The target is a protein-tyrosine-phosphatase from Leucobacter.

Target sequence: MSTVDPIRPFRISFVCSGNICRSPMGEVVLRSLAEQAGLGERFVVTSRGTHGYHVGDPADPRTLVALAECGYDGSAHRAAQVSPADIEQHDLLIALDRGHERRLRSLGADPRRLSLLTAFDPERPADPDVFDPYYSDQHSFDEVLAQVERSSAVLLDRLVARMEE

Starting nanobody, numbered sequentially: QVQLVESGGGLVQPGGSLRLSCAASGITFYLNPMGWYRQAPGKQRELVARSFLESNIKYADSVKGRFTISRDNDKSTVYLQMNSLKPEDTAVYYCNINARRRGRPGREESWGQGTQVTVSS

Modelled complex:
Amino acid sequence: MSTVDPIRPFRISFVCSGNICRSPMGEVVLRSLAEQAGLGERFVVTSRGTHGYHVGDPADPRTLVALAECGYDGSAHRAAQVSPADIEQHDLLIALDRGHERRLRSLGADPRRLSLLTAFDPERPADPDVFDPYYSDQHSFDEVLAQVERSSAVLLDRLVARMEE
Amino acid sequence: QVQLVESGGGLVQPGGSLRLSCAASGITFYLNPMGWYRQAPGKQRELVARSFLESNIKYADSVKGRFTISRDNDKSTVYLQMNSLKPEDTAVYYCNINARRRGRPGREESWGQGTQVTVSS
């Protein structure tokens, strides 16, 4: 009987500025979709911020409300700042907007392992940036979550297709 | 509240084909596992096919190669194409969704009313 090596999980991180509004949505949603597909052990999903202002904080209450309304549980999230080790250890980094993408590239991220989340949005928005709802209302958080959900579903499908090559 | 409306059942001769449809409302279709189950008289309800996203599809062994599940996200509809039908496929076919709850974490199953498929000479 041959020994089968353990499958190394695919490591993916969502990145926004403070890691309390947008990127925790991506982390929670993609992890939940992977688990629902029976692929929970194939993925390690994280999120980070480009800035450290909120390190240790839970997700924004409005992010938690949006997530709970759609049946997700974001209550375990604690904000973390992206580090050089994160950049090296993740197989894919998902930037929520072009500012995050540029910041990650300036920190040394390999462009072959970096994408905008909206690259996976099936609605193909003219604006490739996920709107920052921080200074807006709950409706904006709900709309951002909807965009994150549809984009993450396409992202997961494409990752699974690559695994089967 | 999730609503599932099934259609496309009927009477067909052995070797024939039918296409079942299940239109979903009240949910984000793309984000939830959907599937087809069947129950023949005197039998337990059994999984026929399940689809989650476009890439995660499962079939019962008894229907592999004959049945195909597919989705149309624009119409929020899941289909079951049934080819090479056999008398053993006679059953009530039920659409199923395992949808996330609204307002709190967790999931809840919902079922359609069922559509009869009868395969006989």
């Amino acid at each position: 009987m041959s020994t089968v090596d353990p499958i190394r999980p695919f490591r993916i991180s969502f990145v926004c500025s403070g890691n309390i509004c947008r990127s925790p949505m991506g982390e929670v949603v993609l992890r939940s979709l992977a688990e629902q597909a029976g692929l929970g052990e194939r993925f390690v999903v994280t999120s980070r911020g480009t800035h450290g202002y909120h390190v240790g904080d839970p997700a924004d209450p409005r992010t938690l409300v949006a997530l709970a309304e759609c049946g997700y549980d974001g209550s375990a999230h604690r904000a973390a700042q992206v580090s050089p080790a994160d950049i090296e250890q993740h197989d894919l980094l998902i930037a929520l907007d072009r500012g995050h993408e540029r910041r990650l590239r300036s920190l040394g991220a390999d462009p072959r392992r970096l994408s905008l989340l909206t690259a996976f949005d099936p609605e193909r928005p003219a604006d490739p940036d996920v709107f920052d709802p921080y200074y807006s209302d709950q409706h904006s958080f709900d709309e951002v979550l909807a965009q994150v959900e549809r984009s993450s579903a396409v992202l997961l499908d494409r990752l699974v297709a690559r695994m089967e090559e | 509240q999730v609503q599932l409306v099934e259609s496309g059942g009927g009477l067909v001769q052995p070797g024939g084909s039918l296409r079942l449809s299940c239109a979903a409302s009240g949910i984000t279709f793309y984000l939830n596992p959907m599937g087809w189950y069947r129950q023949a008289p005197g039998k337990q309800r059994e999984l026929v096919a399940r689809s989650f996203l476009e890439s995660n599809i499962k079939y019962a062994d008894s229907v592999k190669g004959r049945f195909t599940i597919s989705r149309d996200n624009d119409k929020s509809t899941v289909y079951l194409q049934m080819n090479s039908l056999k008398p053993e496929d006679t059953a009530v076919y039920y659409c199923n969704i395992n949808a996330r709850r609204r307002g709190r974490p967790g999931r809840e199953e919902s079922w359609g009313q069922g559509t009869q498929v009868t395969v006989s000479s």

Every structure here is computed, and every verdict on binding comes from a prediction about the interface rather than a measurement.

## Mutant 1: positions 54 and 105

Problem: In the binder's CDR2, Glu54 makes a backbone hydrogen bond to the target's Asp157, bringing like charges close. In CDR3, Pro105 rests against the target's Tyr72 and Asp73. What happens with Glu54 to Ile plus Pro105 to Ala?

Solution: The pair is predicted to be very damaging, so the starting nanobody remains the working design. No reliable pose emerges, and the blame cannot be divided between the changes.

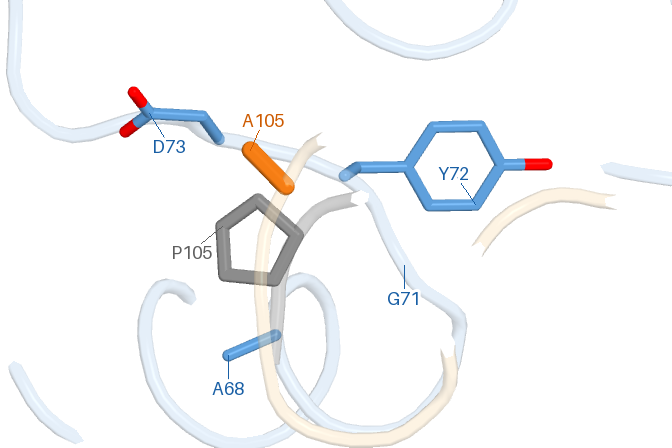
Pro105 to Ala near the target's Ala68, Gly71, Tyr72 and Asp73, with the old side chain gray, the new one orange and target residues blue. These views use one predicted model apiece and draw its polar contacts as dashes; a bond that most other predictions lack is treated as absent in the text.

## Mutant 2: position 31

Problem: Leu31 in CDR1 lies against the target's helical Glu149. How does Leu31 to Met fare?

Solution: Predicted affinity decreases sharply, and Leu stays. Met keeps the contact and also reaches the target's Leu33, so the contacts do not explain the drop.

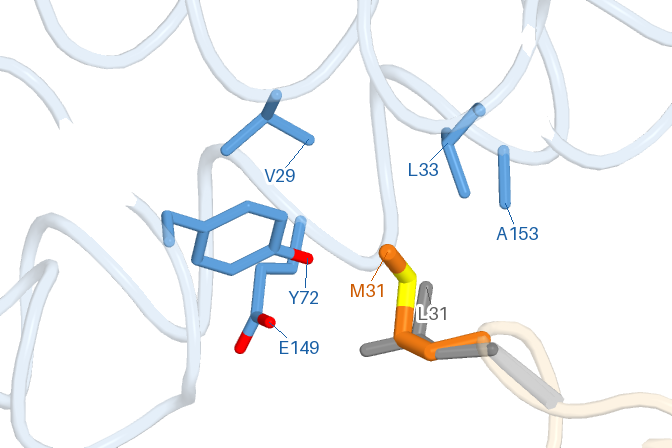
Leu31 to Met among the target's Val29, Leu33, Tyr72, Glu149 and Ala153.

## Mutant 3: positions 30 and 100

Problem: Tyr30 in CDR1 touches the target's Ala153. Arg100 in CDR3 hydrogen-bonds to the target's Gln36 and lies along Cys70, Gly71 and Tyr72. What comes of Tyr30 to Asn with Arg100 to Ser?

Solution: The modelled interface deteriorates, and neither change is kept. Asn30 finds no lasting contact, while Ser100 only hydrogen-bonds to the target's Cys70 backbone. The binder's Leu31 picks up Ala153, but its Ser55 loses the target's Val160. Either smaller side chain may leave too much surface uncovered.

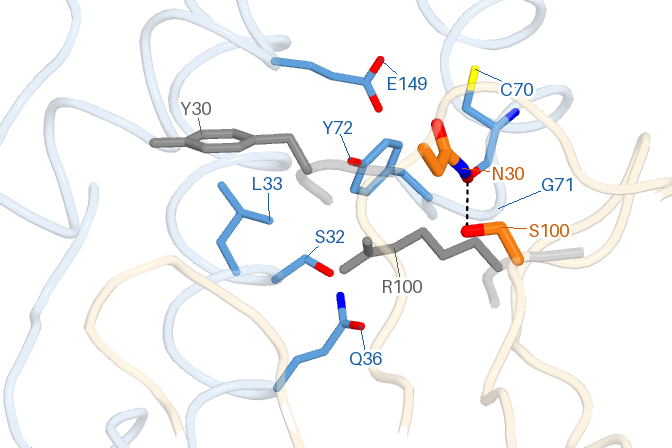
Arg100 to Ser and Tyr30 to Asn, with target residues including Gln36, Cys70, Tyr72 and Glu149.

## Mutant 4: position 54

Problem: Glu54 bonds through its backbone to the target's Asp157, acid beside acid. What does Glu54 to Tyr do?

Solution: It is predicted to diminish binding greatly, so Glu stays. The model cannot place this mutant with confidence. Both uncharged replacements tried here are also bulky, so poor fit might outweigh any relief from repulsion.

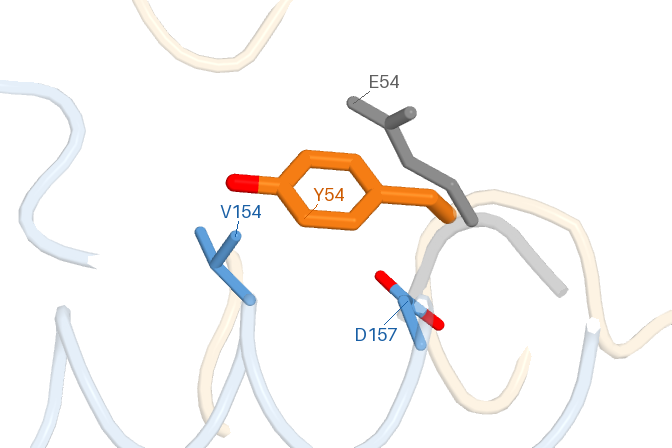
Glu54 to Tyr, overlaid on the earlier pose, beside the target's Val154 and Asp157.

## Mutant 5: positions 103 and 105

Problem: In CDR3, Gly103 makes backbone-to-backbone hydrogen bonds with the target's Ala68 and Glu69, and Pro105 touches Tyr72 and Asp73. How does the loop take Gly103 to Arg and Pro105 to Gly?

Solution: Predicted affinity decreases, and the working design stands. Arg103 keeps the Ala68 bond and forms a salt bridge with Glu69, but Gly105 has no stable contact. The binder's Arg101 and Gly106 lose their backbone bonds to the target's Gly71, and Arg104 loses its bond to Ala68. Glycine permits unusual backbone angles and proline restricts them, so either change could reshape the loop.

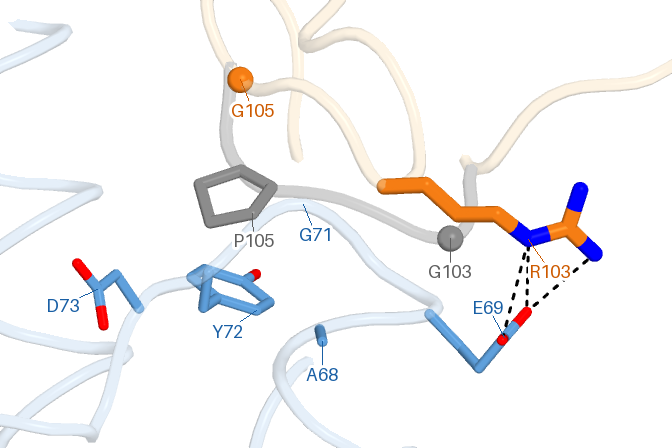
Gly103 to Arg and Pro105 to Gly by the target's Ala68, Glu69, Gly71, Tyr72 and Asp73.

## Mutant 6: position 33

Problem: Pro33 in CDR1 presses on the target's helical Gln36. What follows from Pro33 to Ala?

Solution: This is predicted to boost binding, and the mutant becomes the working design. Ala33 only grazes Gln36, and the binder's Ser55 loses the target's Val160, so contacts do not account for the gain. Removing the proline ring frees a backbone NH and may let CDR1 settle more comfortably.

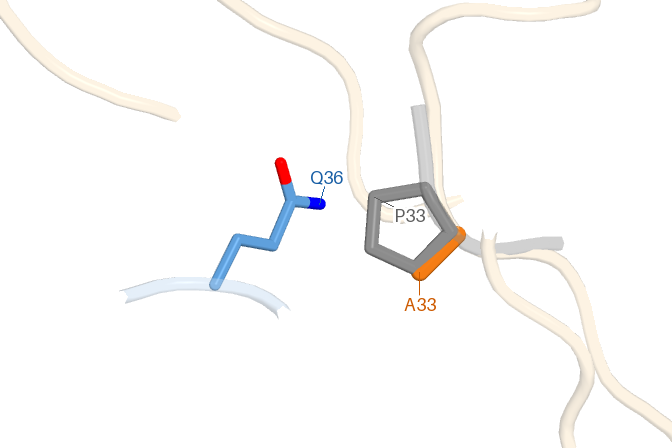
Pro33 to Ala beside the target's Gln36.

## Mutant 7: position 104

Problem: Arg104 in CDR3 meets the target only through a backbone hydrogen bond with Ala68. What is the effect of Arg104 to Gly?

Solution: The change is predicted to be damaging and is set aside. The bond survives, leaving no visible cause, though glycine may loosen the loop.

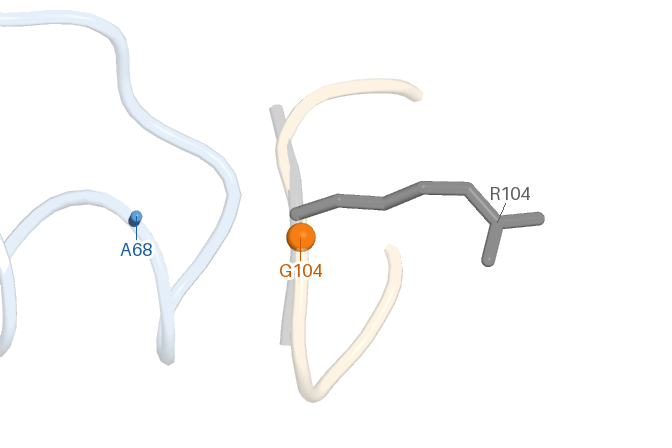
Arg104 to Gly near the target's Ala68.

## Mutant 8: positions 98 and 104

Problem: Asn98 in CDR3 just brushes the target's Gln36, and Arg104 bonds to its Ala68 backbone. What if Asn98 to Leu accompanies Arg104 to Gly?

Solution: The modelled interface deteriorates badly, and both are dropped. Gly104 keeps its bond, but Leu98 makes no steady contact and the pose shifts. The binder's Arg100 and Arg101 lose the target's Gly71, and Gly103 loses Glu69. Since Gly104 alone costs less, Leu98 probably adds harm, perhaps by disturbing the loop's base.

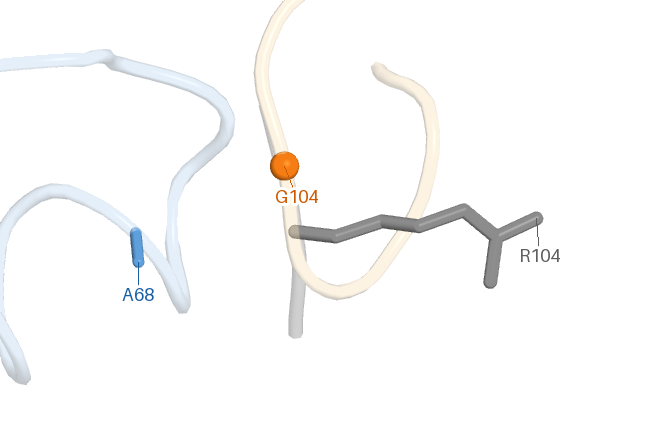
Arg104 to Gly in this double mutant, with the target's Ala68.

## Mutant 9: position 103

Problem: In the working design, Gly103 bonds backbone to backbone with the target's Glu69. How does Gly103 to Ile compare?

Solution: It is predicted to diminish binding, so Gly remains. Ile103 leans on Glu69 and bonds to the target's Ala68 instead. The binder's Arg101 and Arg104 lose their backbone bonds, and Pro105 leaves the target's Tyr72. This echoes mutant 5, suggesting that a large side chain here pulls the loop out of alignment.

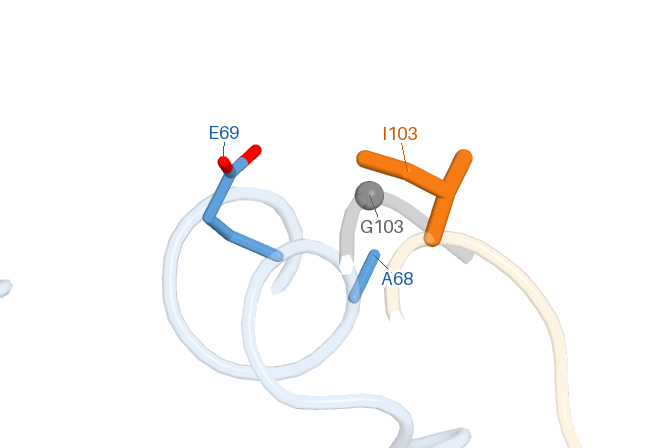
Gly103 to Ile with the target's Ala68 and Glu69.

## Mutant 10: position 52

Problem: Phe52 in CDR2 covers Leu33, Gln36 and Ala37 on a target helix. What does Phe52 to Leu bring?

Solution: Predicted affinity decreases steeply, and Phe is retained. No dependable pose is found. Leu is also hydrophobic, but probably cannot cover this patch as a broad, flat ring does.

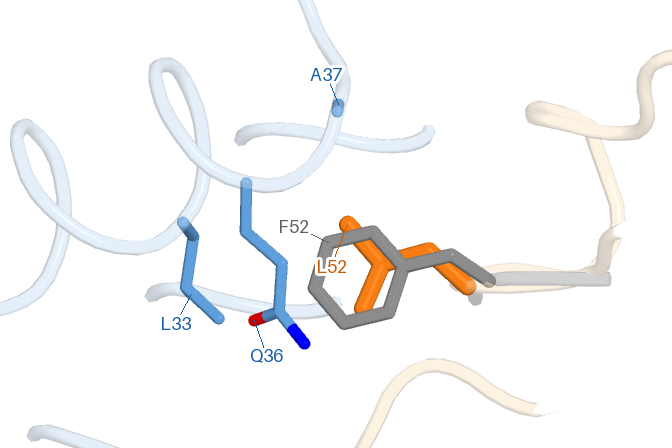
Phe52 to Leu against the target's Leu33, Gln36 and Ala37.

## Mutant 11: positions 100 and 104

Problem: Arg100 now hydrogen-bonds to the target's Ser32 and Gln36 and lies along Cys70, Gly71 and Tyr72, while Arg104 bonds to the Ala68 backbone. What about Arg100 to Leu with Arg104 to Gly?

Solution: The combination is predicted to be advantageous, and both changes enter the working design. Leu100 gives up the hydrogen bonds but sits against Gly71 and Tyr72, and Gly104 keeps its bond. Leu100 is all that separates this from mutant 7, so it is the likely source of the gain. It may cover the tyrosine without the cost of partly burying a charge.

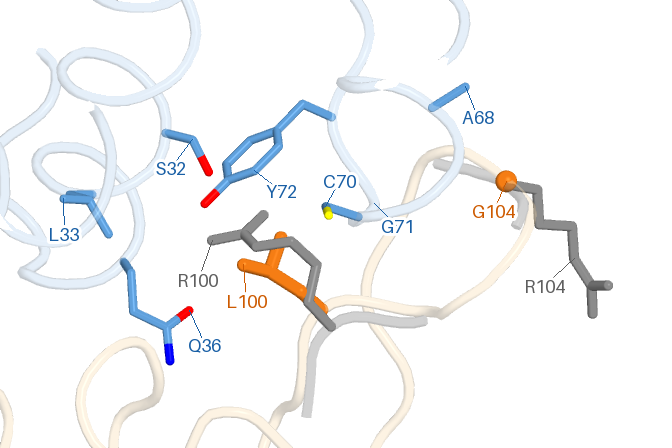
Arg100 to Leu and Arg104 to Gly, with target residues including Gln36, Ala68, Gly71 and Tyr72.

## Mutant 12: position 32

Problem: Asn32 in CDR1 makes only glancing contact with the target's Gln36. Does Asn32 to His matter?

Solution: The modelled interface improves, and His32 joins the working design. It hardly touches Gln36 either, but its binder neighbors Leu31 and Ala33 gain backbone hydrogen bonds to that residue. The benefit seems indirect, arising from how CDR1 presents its backbone.

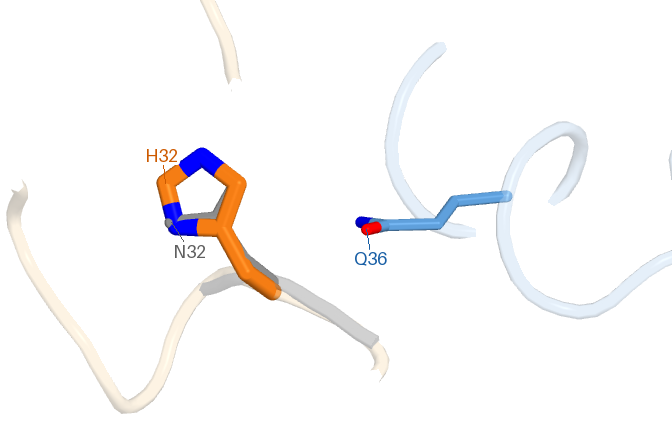
Asn32 to His near the target's Gln36.

## Mutant 13: position 53

Problem: Leu53 in CDR2 nestles against Ala153, Leu156 and Asp157 on a target helix. What results from Leu53 to Gly?

Solution: The change is predicted to be severely damaging, so Leu stays. Gly53 merely skims Asp157. The binder's Tyr30 and Leu31 lose hydrogen bonds to the target's Arg150 and Gln36, and Asn56 comes off Ala37. Leu53 appears to be a hydrophobic anchor steadying both CDR1 and CDR2.

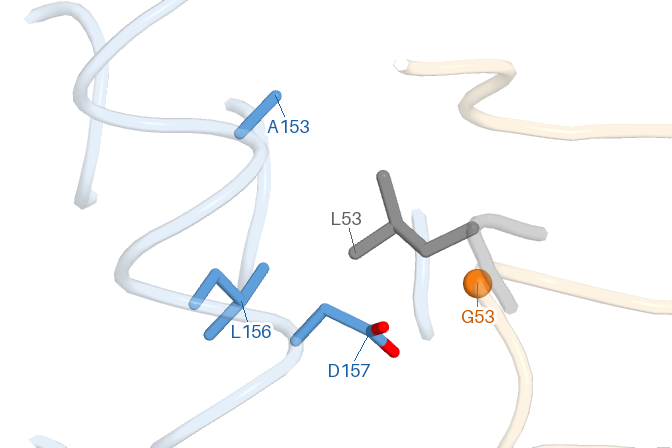
Leu53 to Gly facing the target's Ala153, Leu156 and Asp157.

## Mutant 14: position 100

Problem: The binder's Leu100 sits against Gly71 and Tyr72 in a target loop. How does the isomeric change, Leu100 to Ile, perform?

Solution: Predicted affinity decreases dramatically, and the working design keeps Leu. Ile100 touches the target's Cys70 and Gly71 but misses Tyr72. The binder's Pro105 also loses Tyr72, Arg101 loses its Gly71 bond, and Ser55 leaves the target's Ala161. Branching closer to the backbone probably gives the wrong shape, despite equal size.

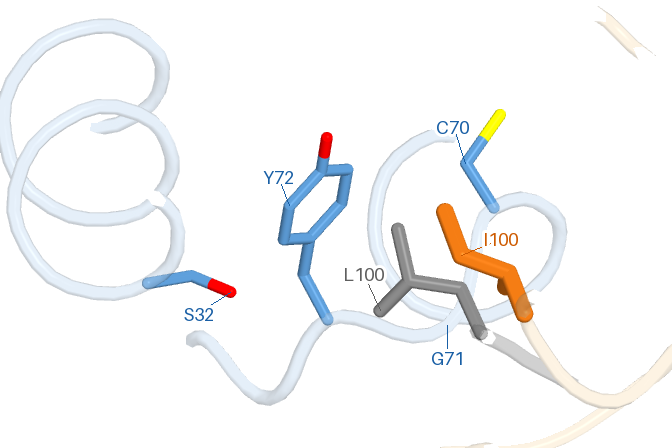
Leu100 to Ile among the target's Ser32, Cys70, Gly71 and Tyr72.

## Mutant 15: positions 31 and 107

Problem: Leu31 touches the target's Glu149 and bonds through its backbone to Gln36. Arg107 in CDR3 lies against Gln36 and hydrogen-bonds to it and the target's Ser32. What do Leu31 to Thr and Arg107 to Phe do together?

Solution: They are predicted to diminish binding substantially, and neither is adopted. The nanobody takes a different pose, with Thr31 lacking any stable contact and Phe107 on the target's Leu33. Losing the hydrogen bonds around Gln36 may matter, but either change could be responsible.

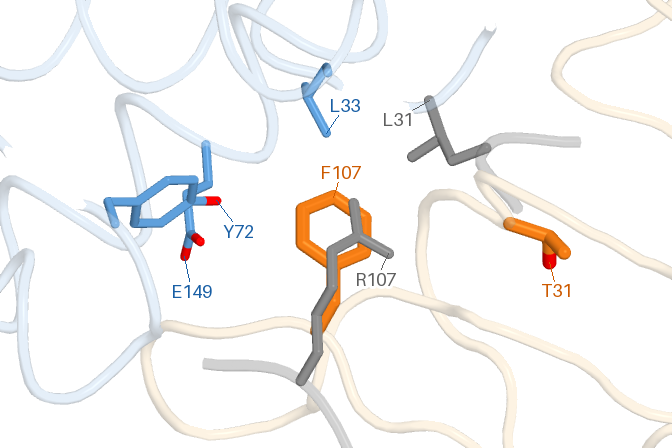
Arg107 to Phe and Leu31 to Thr, with the old binder overlaid on the new pose, near the target's Leu33, Tyr72 and Glu149.

## Mutant 16: positions 31 and 55

Problem: Leu31 contacts the target's Gln36 and Glu149. Ser55 in CDR2 hydrogen-bonds with the side chain and backbone of the target's Asp157 and touches Ala161. What is the result of Leu31 to His plus Ser55 to Asn?

Solution: The modelled interface deteriorates severely, leaving the working design unchanged. No trustworthy pose appears. His may suit Leu's site poorly, or Asn may be too large for Ser's, but the effects cannot be separated.

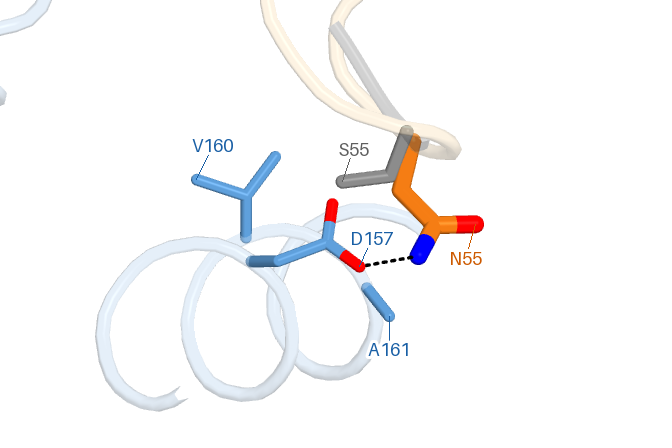
Ser55 to Asn beside the target's Asp157, Val160 and Ala161.

## The resulting design

The best design overall is mutant 12, carrying Asn32 to His, Pro33 to Ala, Arg100 to Leu and Arg104 to Gly. It is predicted to bind far better than the starting nanobody, with a confidently modelled interface.

Final sequence: QVQLVESGGGLVQPGGSLRLSCAASGITFYLHAMGWYRQAPGKQRELVARSFLESNIKYADSVKGRFTISRDNDKSTVYLQMNSLKPEDTAVYYCNINALRRGGPGREESWGQGTQVTVSS

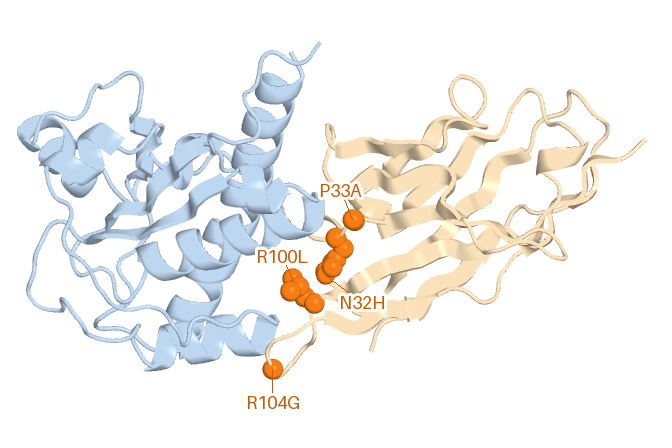
The whole final complex, with the target pale blue, the binder pale orange and the side chains that differ from the start as orange spheres.

## What this target wants

On the target's helices, the predictions favor well-fitted hydrophobic side chains from the binder: aromatic Phe52 over Leu33, Gln36 and Ala37, Leu53 against Ala153 and Leu156, and Leu31 by Glu149. The binder's Tyr30 adds cover over the target's Arg150 and Ala153.

They also favor hydrogen bonds around the target's Gln36 and Asp157. Gln36 engages the binder's Arg107 and the CDR1 backbone, which does best with His32 and Ala33. Asp157 engages the binder's small, polar Ser55 and the backbone of Glu54.

Along the target's Ala68 to Asp73, the predictions favor a CDR3 that pairs backbone with backbone, with glycine at 103, Pro105 retained and Leu100 against the target's Tyr72.

They disfavor shrinking the binder's Phe52 or Leu53, bulky uncharged residues at 54, large side chains at 103, Ile at 100 and the replacements tried for Leu31. A new salt bridge or nonpolar contact is not expected to help if it costs the loop its backbone hydrogen bonds.